Nanobody design against a bacterial corrinoid adenosyltransferase

The target was a bacterial corrinoid adenosyltransferase, an enzyme that attaches an adenosyl group to the cobalt of vitamin B12 and related molecules. Its site was a helical surface, rich in charged side chains, with an adjoining loop.

Target sequence: MPISTKKGDKGYTGLLGGRRVPKYHLKPETYGTLDELNSFIGMARATSKDKKVRKILFHIQNHLFIIGSELALSGGERDLLKGEITQKEVGWLNRLSSDFEKLLELTPGFVIYGETQISSLLDVARAVTRRVERLVAKLRSQKMLSNLKILEYLNRLSDVLYLLARYEEKKAHVKPKHPSYSKV

Starting nanobody: QVKLEESGGGLVQAGGSLRLSCAASERLYGISAMAWFRQAPGAEREFVAVIFWSSGSPYYADSVKGRFTISRDNAKVTVYLQMNNLKREDTAVYFCAVADNYSDLTGGGPYDYWGQGTQVTVSS

The predicted pose of the binder on its target:
């Protein structure tokens, strides 16, 4: 079996503006991972029985759609945008963080995830958010990111998802478990 | 990236007080917590206190509860450690650290940014 790399055989996808790029290109990888994130948040929303949490998650999903549109566009086609992430959206996440930090009375330490189904899904979404953040930071380093508020939003979002996971555990009357570094 | 500048260390007699400060440079969006650690000669670095940035809620190691107070100035992006009733066992280099996500918090996680440390020496 030949191990040749055929350029035309590699997965290619279109960007807005009609350009085709390999599917492993940084931009397709980034908004593919953003789509994965949105899907996990959707699973968490479908699973949560808390109306406030479900509303928060749906609002986040709308913001992720806006981010996806911003990331897909070439610079000269910004008129096609349906919106953009601004300080308003980042500020909303900051207010959520403050409110939930006060409510939860956090303690330091790693959390072993998995105490409830809903908090586990939120923790998966949190981890995927951090992966999206790294990919967007790489876009920035290559001067391919025009809206730096997207990076700020993703940084704040992973913390909000962490707090929502702990909130769902509190509502379920379970406490997080922590790793032991002593051998048994 | 974030640069941390610690100050306020020095020599103090047992029972005395010192106030440490640590200013973070211009990175306004990504602070989840700021913390103090310390390391005595020949010992491992140990957690002292953390402040959760959005709420200002503190948490302390048992060894310093009631004697140390962590606080912050949000506008200056600065964390403080007020150390009262100092004991000889508090002698150490004190390090400031920043976490830009909760999953990096103190108690066992890697912090993204660390200061160079400031010496605190408590004489009897």
């Amino acid at each position: 079996m030949p191990i040749s790399t055929k350029k035309g055989d590699k997965g290619y996808t279109g960007l807005l503006g009609g350009r085709r790029v390999p599917k492993y290109h940084l931009k397709p990888e980034t908004y593919g991972t953003l789509d994965e994130l949105n899907s996990f948040i959707g699973m968490a929303r479908a699973t949560s029985k808390d109306k406030k949490v479900r509303k928060i998650l749906f609002h986040i999903q709308n913001h992720l759609f806006i981010i996806g549109s911003e990331l897909a566009l070439s610079g000269g086609e910004r008129d096609l945008l349906k919106g953009e992430i601004t300080q308003k959206e980042v500020g909303w996440l900051n207010r959520l963080s403050s409110d939930f930090e006060k409510l939860l009375e956090l303690t330091p330490g790693f959390v072993i995830y998995g105490e409830t189904q809903i908090s586990s899904l939120l923790d998966v979404a949190r981890a995927v958010t951090r992966r999206v953040e790294r990919l967007v930071a790489k876009l920035r380093s290559q001067k391919m990111l025009s809206n730096l508020k997207i990076l700020e939003y993703l940084n704040r979002l992973s913390d909000v998802l962490y707090l929502l996971a702990r909130y769902e555990e509190k509502k379920a009357h379970v406490k997080p478990k922590h790793p032991s570094y002593s051998k048994v | 990236q974030v640069k941390l500048e610690e100050s306020g260390g020095g020599l103090v007699q047992a029972g005395g007080s010192l106030r440490l400060s640590c200013a973070a440079s211009e990175r306004l969006y990504g602070i989840s917590a700021m913390a103090w650690f310390r390391q005595a000669p020949g010992a491992e670095r140990e957690f002292v206190a953390v402040i959760f940035w959005s709420s200002g809620s503190p948490y302390y190691a048992d060894s310093v509860k009631g004697r140390f107070t962590i606080s912050r100035d949000n506008a200056k992006v600065t964390v403080y450690l007020q150390m009262n009733n100092l004991k000889r066992e508090d002698t150490a280099v004190y390090f400031c650290a920043v976490a830009d996500n909760y999953s990096d918090l103190t108690g066992g996680g890697p912090y993204d940014y660390w200061g160079q440390g400031t010496q605190v020496t408590v004489s009897s």

Residues are numbered sequentially along each chain, without antibody conventions. All structures and outcomes were computed rather than measured, with binding changes reflecting how a prediction model rated each variant's interface.

The starting binder's CDR1 lay against the target's Glu152, Asn155 and Asp159. CDR2 covered the stretch from Ser97 to Pro108, and CDR3 reached Arg130 and Tyr162. Each step was made on the working design, the best so far, and compared with it.

The first step combined W53N, Y59L and G109M, and the modelled interaction got much weaker. In CDR2, Tyr59 had rested on the target's Thr107 and Pro108, whereas leucine kept only Pro108. The other two swaps erased marginal contacts. The pose shifted, and binder Tyr29 and Val50 lost their packing. The starting design stayed.

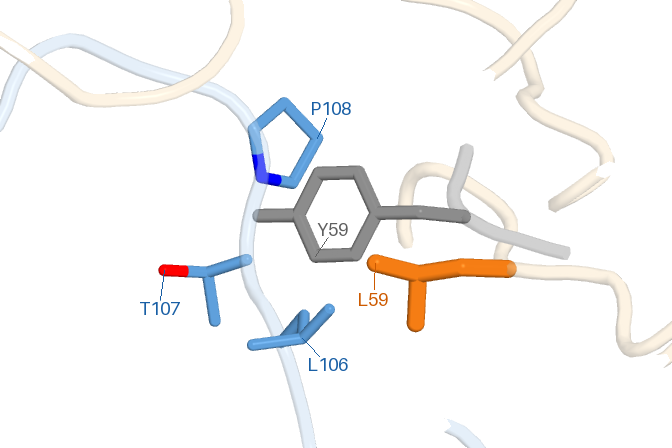
Y59L beside target Leu106, Thr107 and Pro108, with the old side chain gray, the new one orange and target residues blue. Dashes in these pictures mark polar contacts in a single prediction; a bond that most other predictions lack is treated as absent in the text.

With D100L and Y102M, both in CDR3, predicted binding improved. Leu100 kept a backbone hydrogen bond to target Asn155 but lost the one to Arg156. Met102 held the backbone bond to Asp159 and packed on Asp159 and Tyr162, giving up tyrosine's contacts with Glu101, Leu106 and Leu163. A flexible methionine may have fitted more easily, though the contacts alone did not explain the gain. This became the working design.

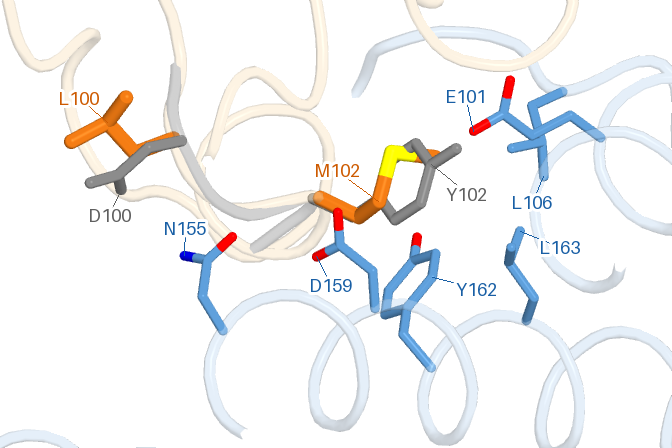
Y102M and D100L with target Glu101, Asn155, Asp159 and Tyr162.

S32L with S55R was expected to hurt badly, and the model could not place the binder reliably. Ser32 in CDR1 had hydrogen-bonded to target Arg156 and Asp159, which a leucine side chain cannot do. Ser55 in CDR2 had bonded to Glu101 beside Lys102, where arginine would bring bulk and a like charge. Both were dropped.

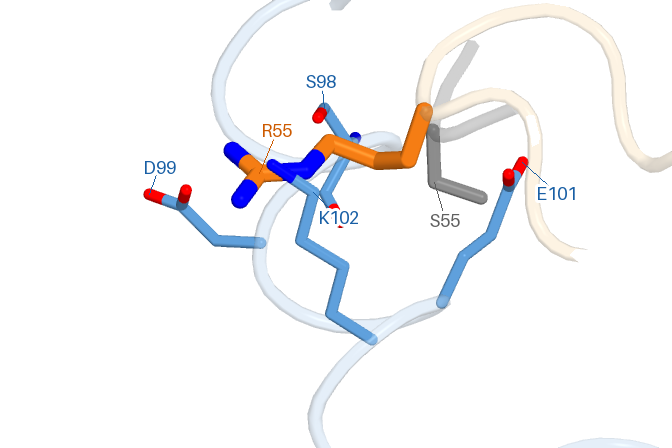
S55R, overlaid on the earlier pose, near target Ser98, Glu101 and Lys102.

Next came G30Q, Y59M and S103W, which sharply reduced predicted binding and left the pose uncertain. Binder Gly30 had only grazed the target, but Tyr59 had covered Thr107 and Pro108, and Ser103 had sat against Arg126 while bonding to Arg130. Tryptophan may have been too large for that space.

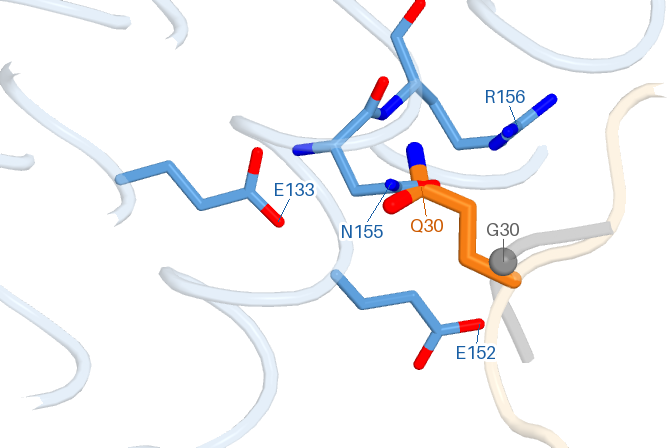
G30Q, overlaid on the earlier pose, near target Glu152, Asn155 and Arg156.

S32V, S103T and G108P made the modelled interaction far weaker, with no dependable pose. Valine removed the binder hydroxyl near target Arg156 and Asp159. Threonine kept a hydroxyl for Arg130 but added a branch, and proline may have constrained CDR3 at a glycine that just brushed Phe110.

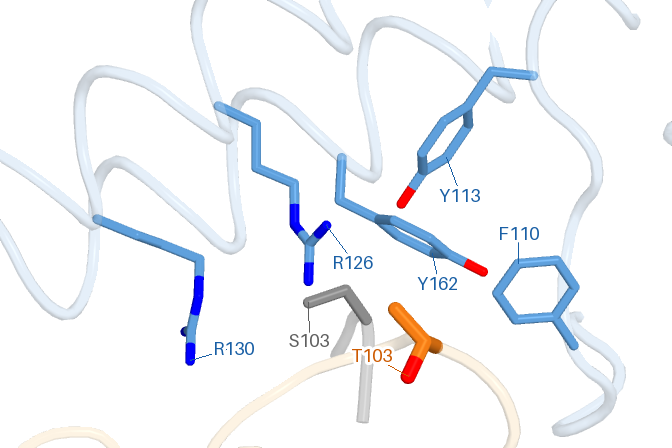
S103T among target Phe110, Arg126, Arg130 and Tyr162.

After Y29E and F52V, predicted binding fell steeply and no credible pose emerged. Binder Tyr29 had packed on target Glu152, so glutamate there risked repulsion. Phe52 had lain against target Leu106, which the shorter valine might not reach. The working design stood.

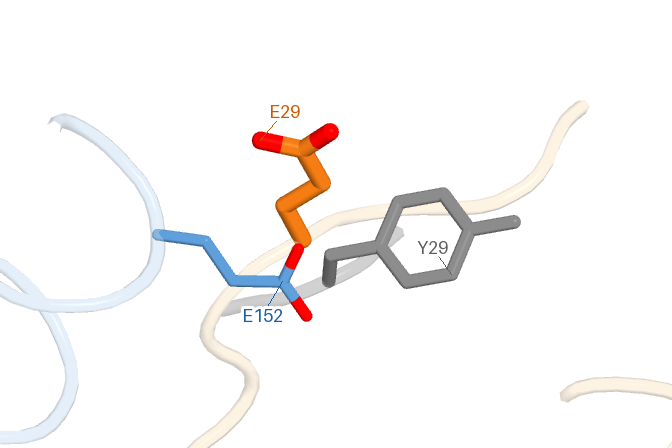
Y29E, overlaid on the earlier pose, beside target Glu152.

L100N, D104E and G107E, all in CDR3, strengthened the modelled interaction. Asn100 retained the backbone bond to target Asn155. Glu104 preserved the salt bridge to Arg130 and, being longer than aspartate, also packed against it. Glu107 rested on Pro108, which framework Phe47 no longer did. Binder Ser103 switched its hydrogen bond from Arg130 to Arg126, while Phe52 regained packing on Thr107 and Met102 reached Glu101. The credit could not be divided, and all three swaps joined the working design.

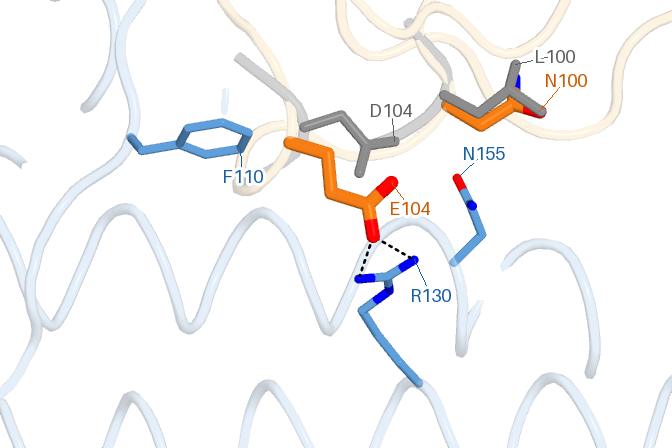
L100N and D104E with target Phe110, Arg130 and Asn155.

The pair S55D and S103D greatly reduced predicted binding, leaving the placement unresolved. Asp55 would put a negative charge beside target Glu101, serine's former hydrogen-bond partner. Asp103 might seem suited to target Arg126, but serine had fitted against both that residue and Tyr162, perhaps with little room to spare.

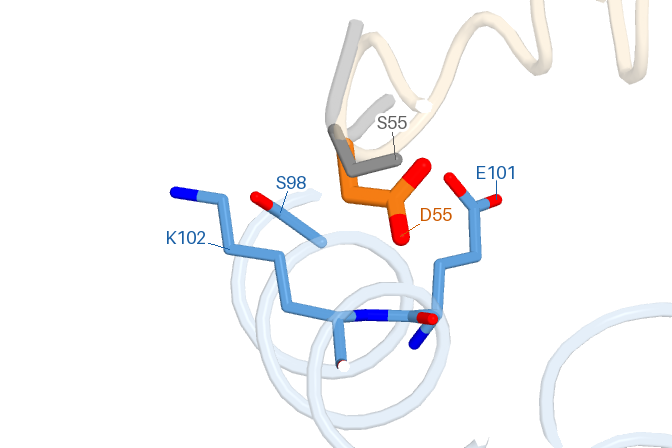
S55D, overlaid on the earlier pose, near target Ser98, Glu101 and Lys102.

Y59D and S103N were expected to hurt severely, and again no pose could be trusted. Aspartate removed the binder ring lying on target Thr107 and Pro108, a poor trade for a largely nonpolar contact. Asparagine enlarged the side chain next to Arg126 and Tyr162.

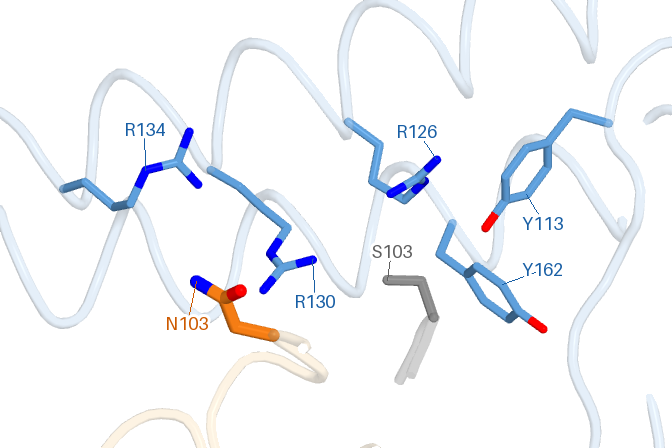
S103N, overlaid on the earlier pose, among target Arg126, Arg130 and Tyr162.

When G30Q was paired with L105N, the modelled interaction weakened greatly and the pose became doubtful. Binder Leu105 had formed a backbone-to-backbone hydrogen bond with target Gly109, and Gly30 had skimmed Asn155 and Arg156. Asparagine could in principle make the same bond, so these contacts offered no clear explanation.

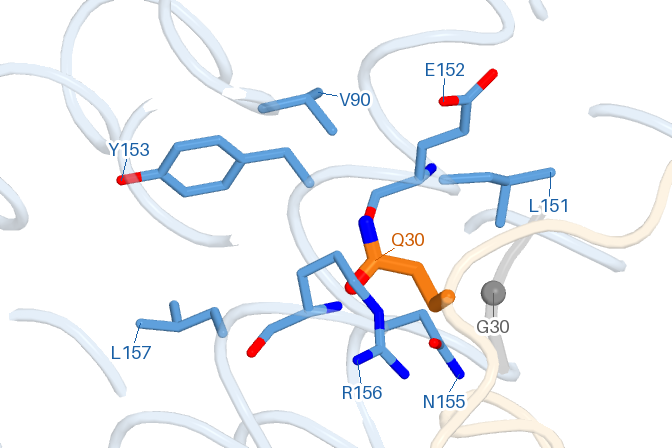
G30Q, overlaid on the earlier pose, near target Leu151, Glu152, Asn155 and Arg156.

Y29L with N100D reduced predicted binding. In the working design, Tyr29 hydrogen-bonded to target Glu133 and packed on Leu151, Glu152 and Asn155, whereas leucine kept only Leu151. Asp100 maintained the backbone bond to Asn155. Losing the tyrosine was the more visible cause, though the added charge may have contributed. Neither swap was kept.

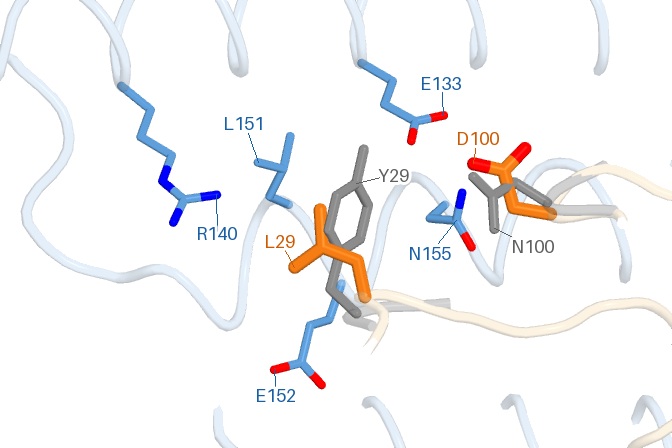
Y29L and N100D with target Glu133, Leu151, Glu152 and Asn155.

For G30R, W53Q and N101S, the modelled interaction was much weaker. Arg30 gained a salt bridge to target Glu133 and packed on Asn155, but binder Ile31 and Ser32 lost their hydrogen bonds to Arg156. Ser101 still bonded to Arg130 without asparagine's packing, and Gln53 stayed peripheral. New contacts from binder Thr106 to Val111 and Tyr113 evidently did not compensate.

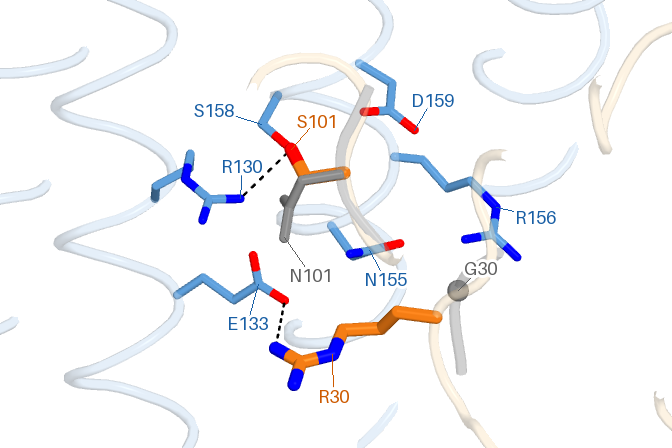
N101S and G30R near target Arg130, Glu133, Asn155 and Arg156.

S54K, S103A and T106Y cut predicted binding sharply. Lys54 extended serine's packing on target Ser97 and Ser98 to Asn94 and Arg156, but brought its positive charge close to that arginine. Ala103 kept its packing and lost the hydrogen bond to Arg126, while Tyr106 covered Gly109 and Phe110 as threonine had. Binder Asn101 also lost its bond to Arg130. Repulsion and missing hydrogen bonds plausibly outweighed the added surface.

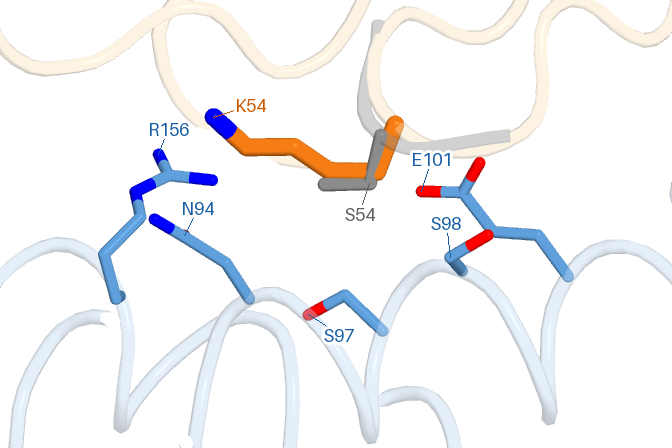
S54K among target Asn94, Ser97, Ser98 and Arg156.

F52R, M102Y and E104P were expected to hurt greatly, and the binder found no convincing placement. Arginine replaced the ring on target Leu106 and Thr107, and proline removed the acid paired with Arg130. Tyrosine at binder position 102 had been accommodated in the starting design, making the other swaps likelier culprits.

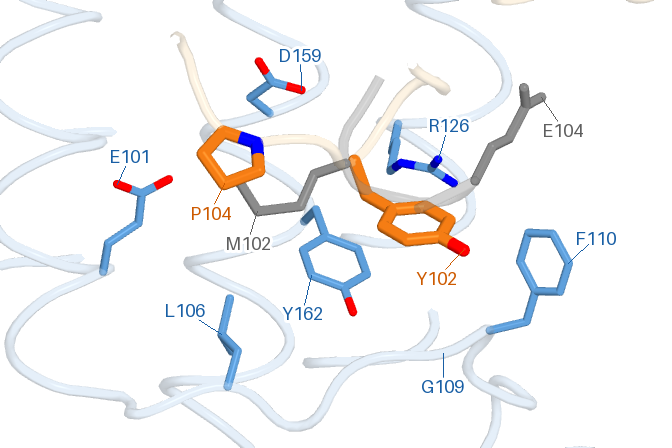
M102Y and E104P near target Glu101, Phe110, Asp159 and Tyr162.

With S32Y, M102Y and T106F, predicted binding was far lower and the pose unreliable. Binder Met102 had nestled against target Glu101, Leu106, Tyr162 and Leu163, and Thr106 against Gly109 and Phe110. All three swaps added rings, and crowding seemed especially plausible where little Ser32 had bonded to Arg156 and Asp159.

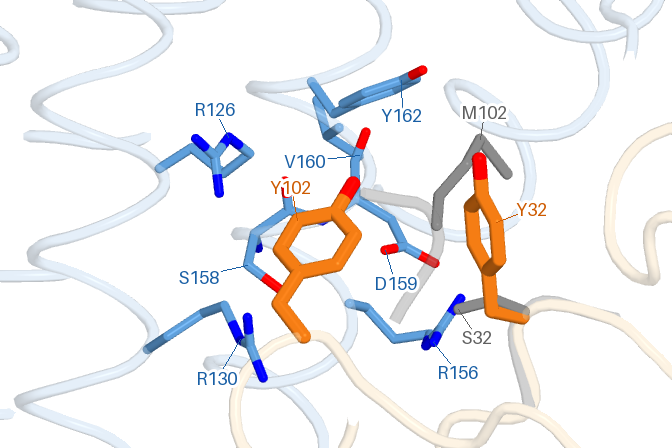
M102Y and S32Y, overlaid on the earlier pose, near target Arg156, Asp159 and Tyr162.

F52I, S57N and N100G left the modelled interaction much weaker, without a settled pose. Isoleucine lacked the flat face that binder Phe52 had presented to target Leu106 and Thr107. Ser57 had scarcely met Lys102, and glycine may have loosened the backbone that bonded to Asn155.

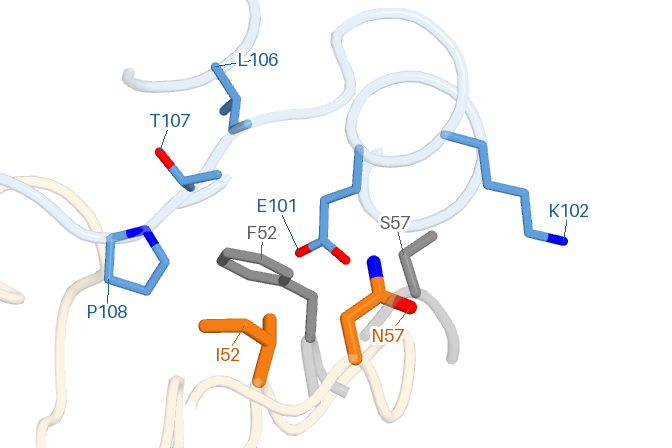
F52I and S57N near target Lys102, Leu106, Thr107 and Pro108.

G30Y and S54Y left predicted binding essentially unchanged. Tyr30 packed on target Leu151, Glu152 and Asn155. Tyr54 spread onto Asn94 and hydrogen-bonded to Arg156 and, through its backbone, Glu101. However, binder Ile31 and Ser32 lost their bonds to Arg156, and Met102 left Glu101. Gains and losses apparently cancelled, so the working design stayed.

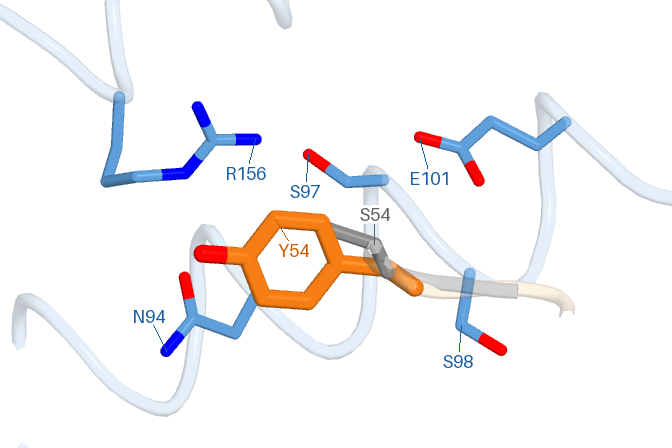
S54Y among target Asn94, Ser97, Ser98, Glu101 and Arg156.

The best design overall came from the seventh step and differed from the start by D100N, Y102M, D104E and G107E. Its interface was confidently modelled, and its predicted binding was greatly improved over the starting nanobody's.

Final sequence: QVKLEESGGGLVQAGGSLRLSCAASERLYGISAMAWFRQAPGAEREFVAVIFWSSGSPYYADSVKGRFTISRDNAKVTVYLQMNNLKREDTAVYFCAVANNMSELTEGGPYDYWGQGTQVTVSS

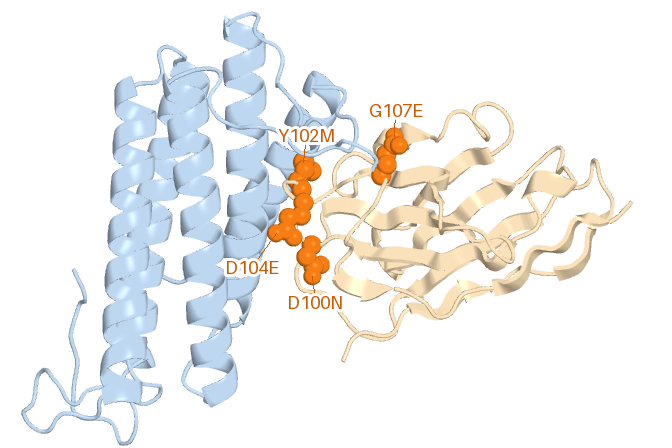
The final complex, with the target pale blue, the binder pale orange and the changed side chains as orange spheres.

Because swaps always came in groups, single-position preferences remained inferences. In CDR3, the predictions favored methionine at 102 against target Leu106, Tyr162 and Leu163, with Asn101 and an acidic Glu104 engaging Arg130, and Glu107 resting on Pro108. Backbone bonds from binder positions 100, 102 and 105 to target Asn155, Asp159 and Gly109 completed that loop's hold.

The predictions also favored binder aromatics at 29, by target Glu133 and Leu151, and at 52 and 59, over the loop from Leu106 to Pro108. Small hydroxyl side chains suited positions 32, facing Arg156 and Asp159, 55, facing Glu101, and 103, facing Arg126. Every variant replacing one of those rings or serines fared worse. The models argued against crowding the serine sites, placing acids beside target Glu101 or Glu152, putting lysine at 54 near Arg156, and adding contacts at the expense of existing hydrogen bonds.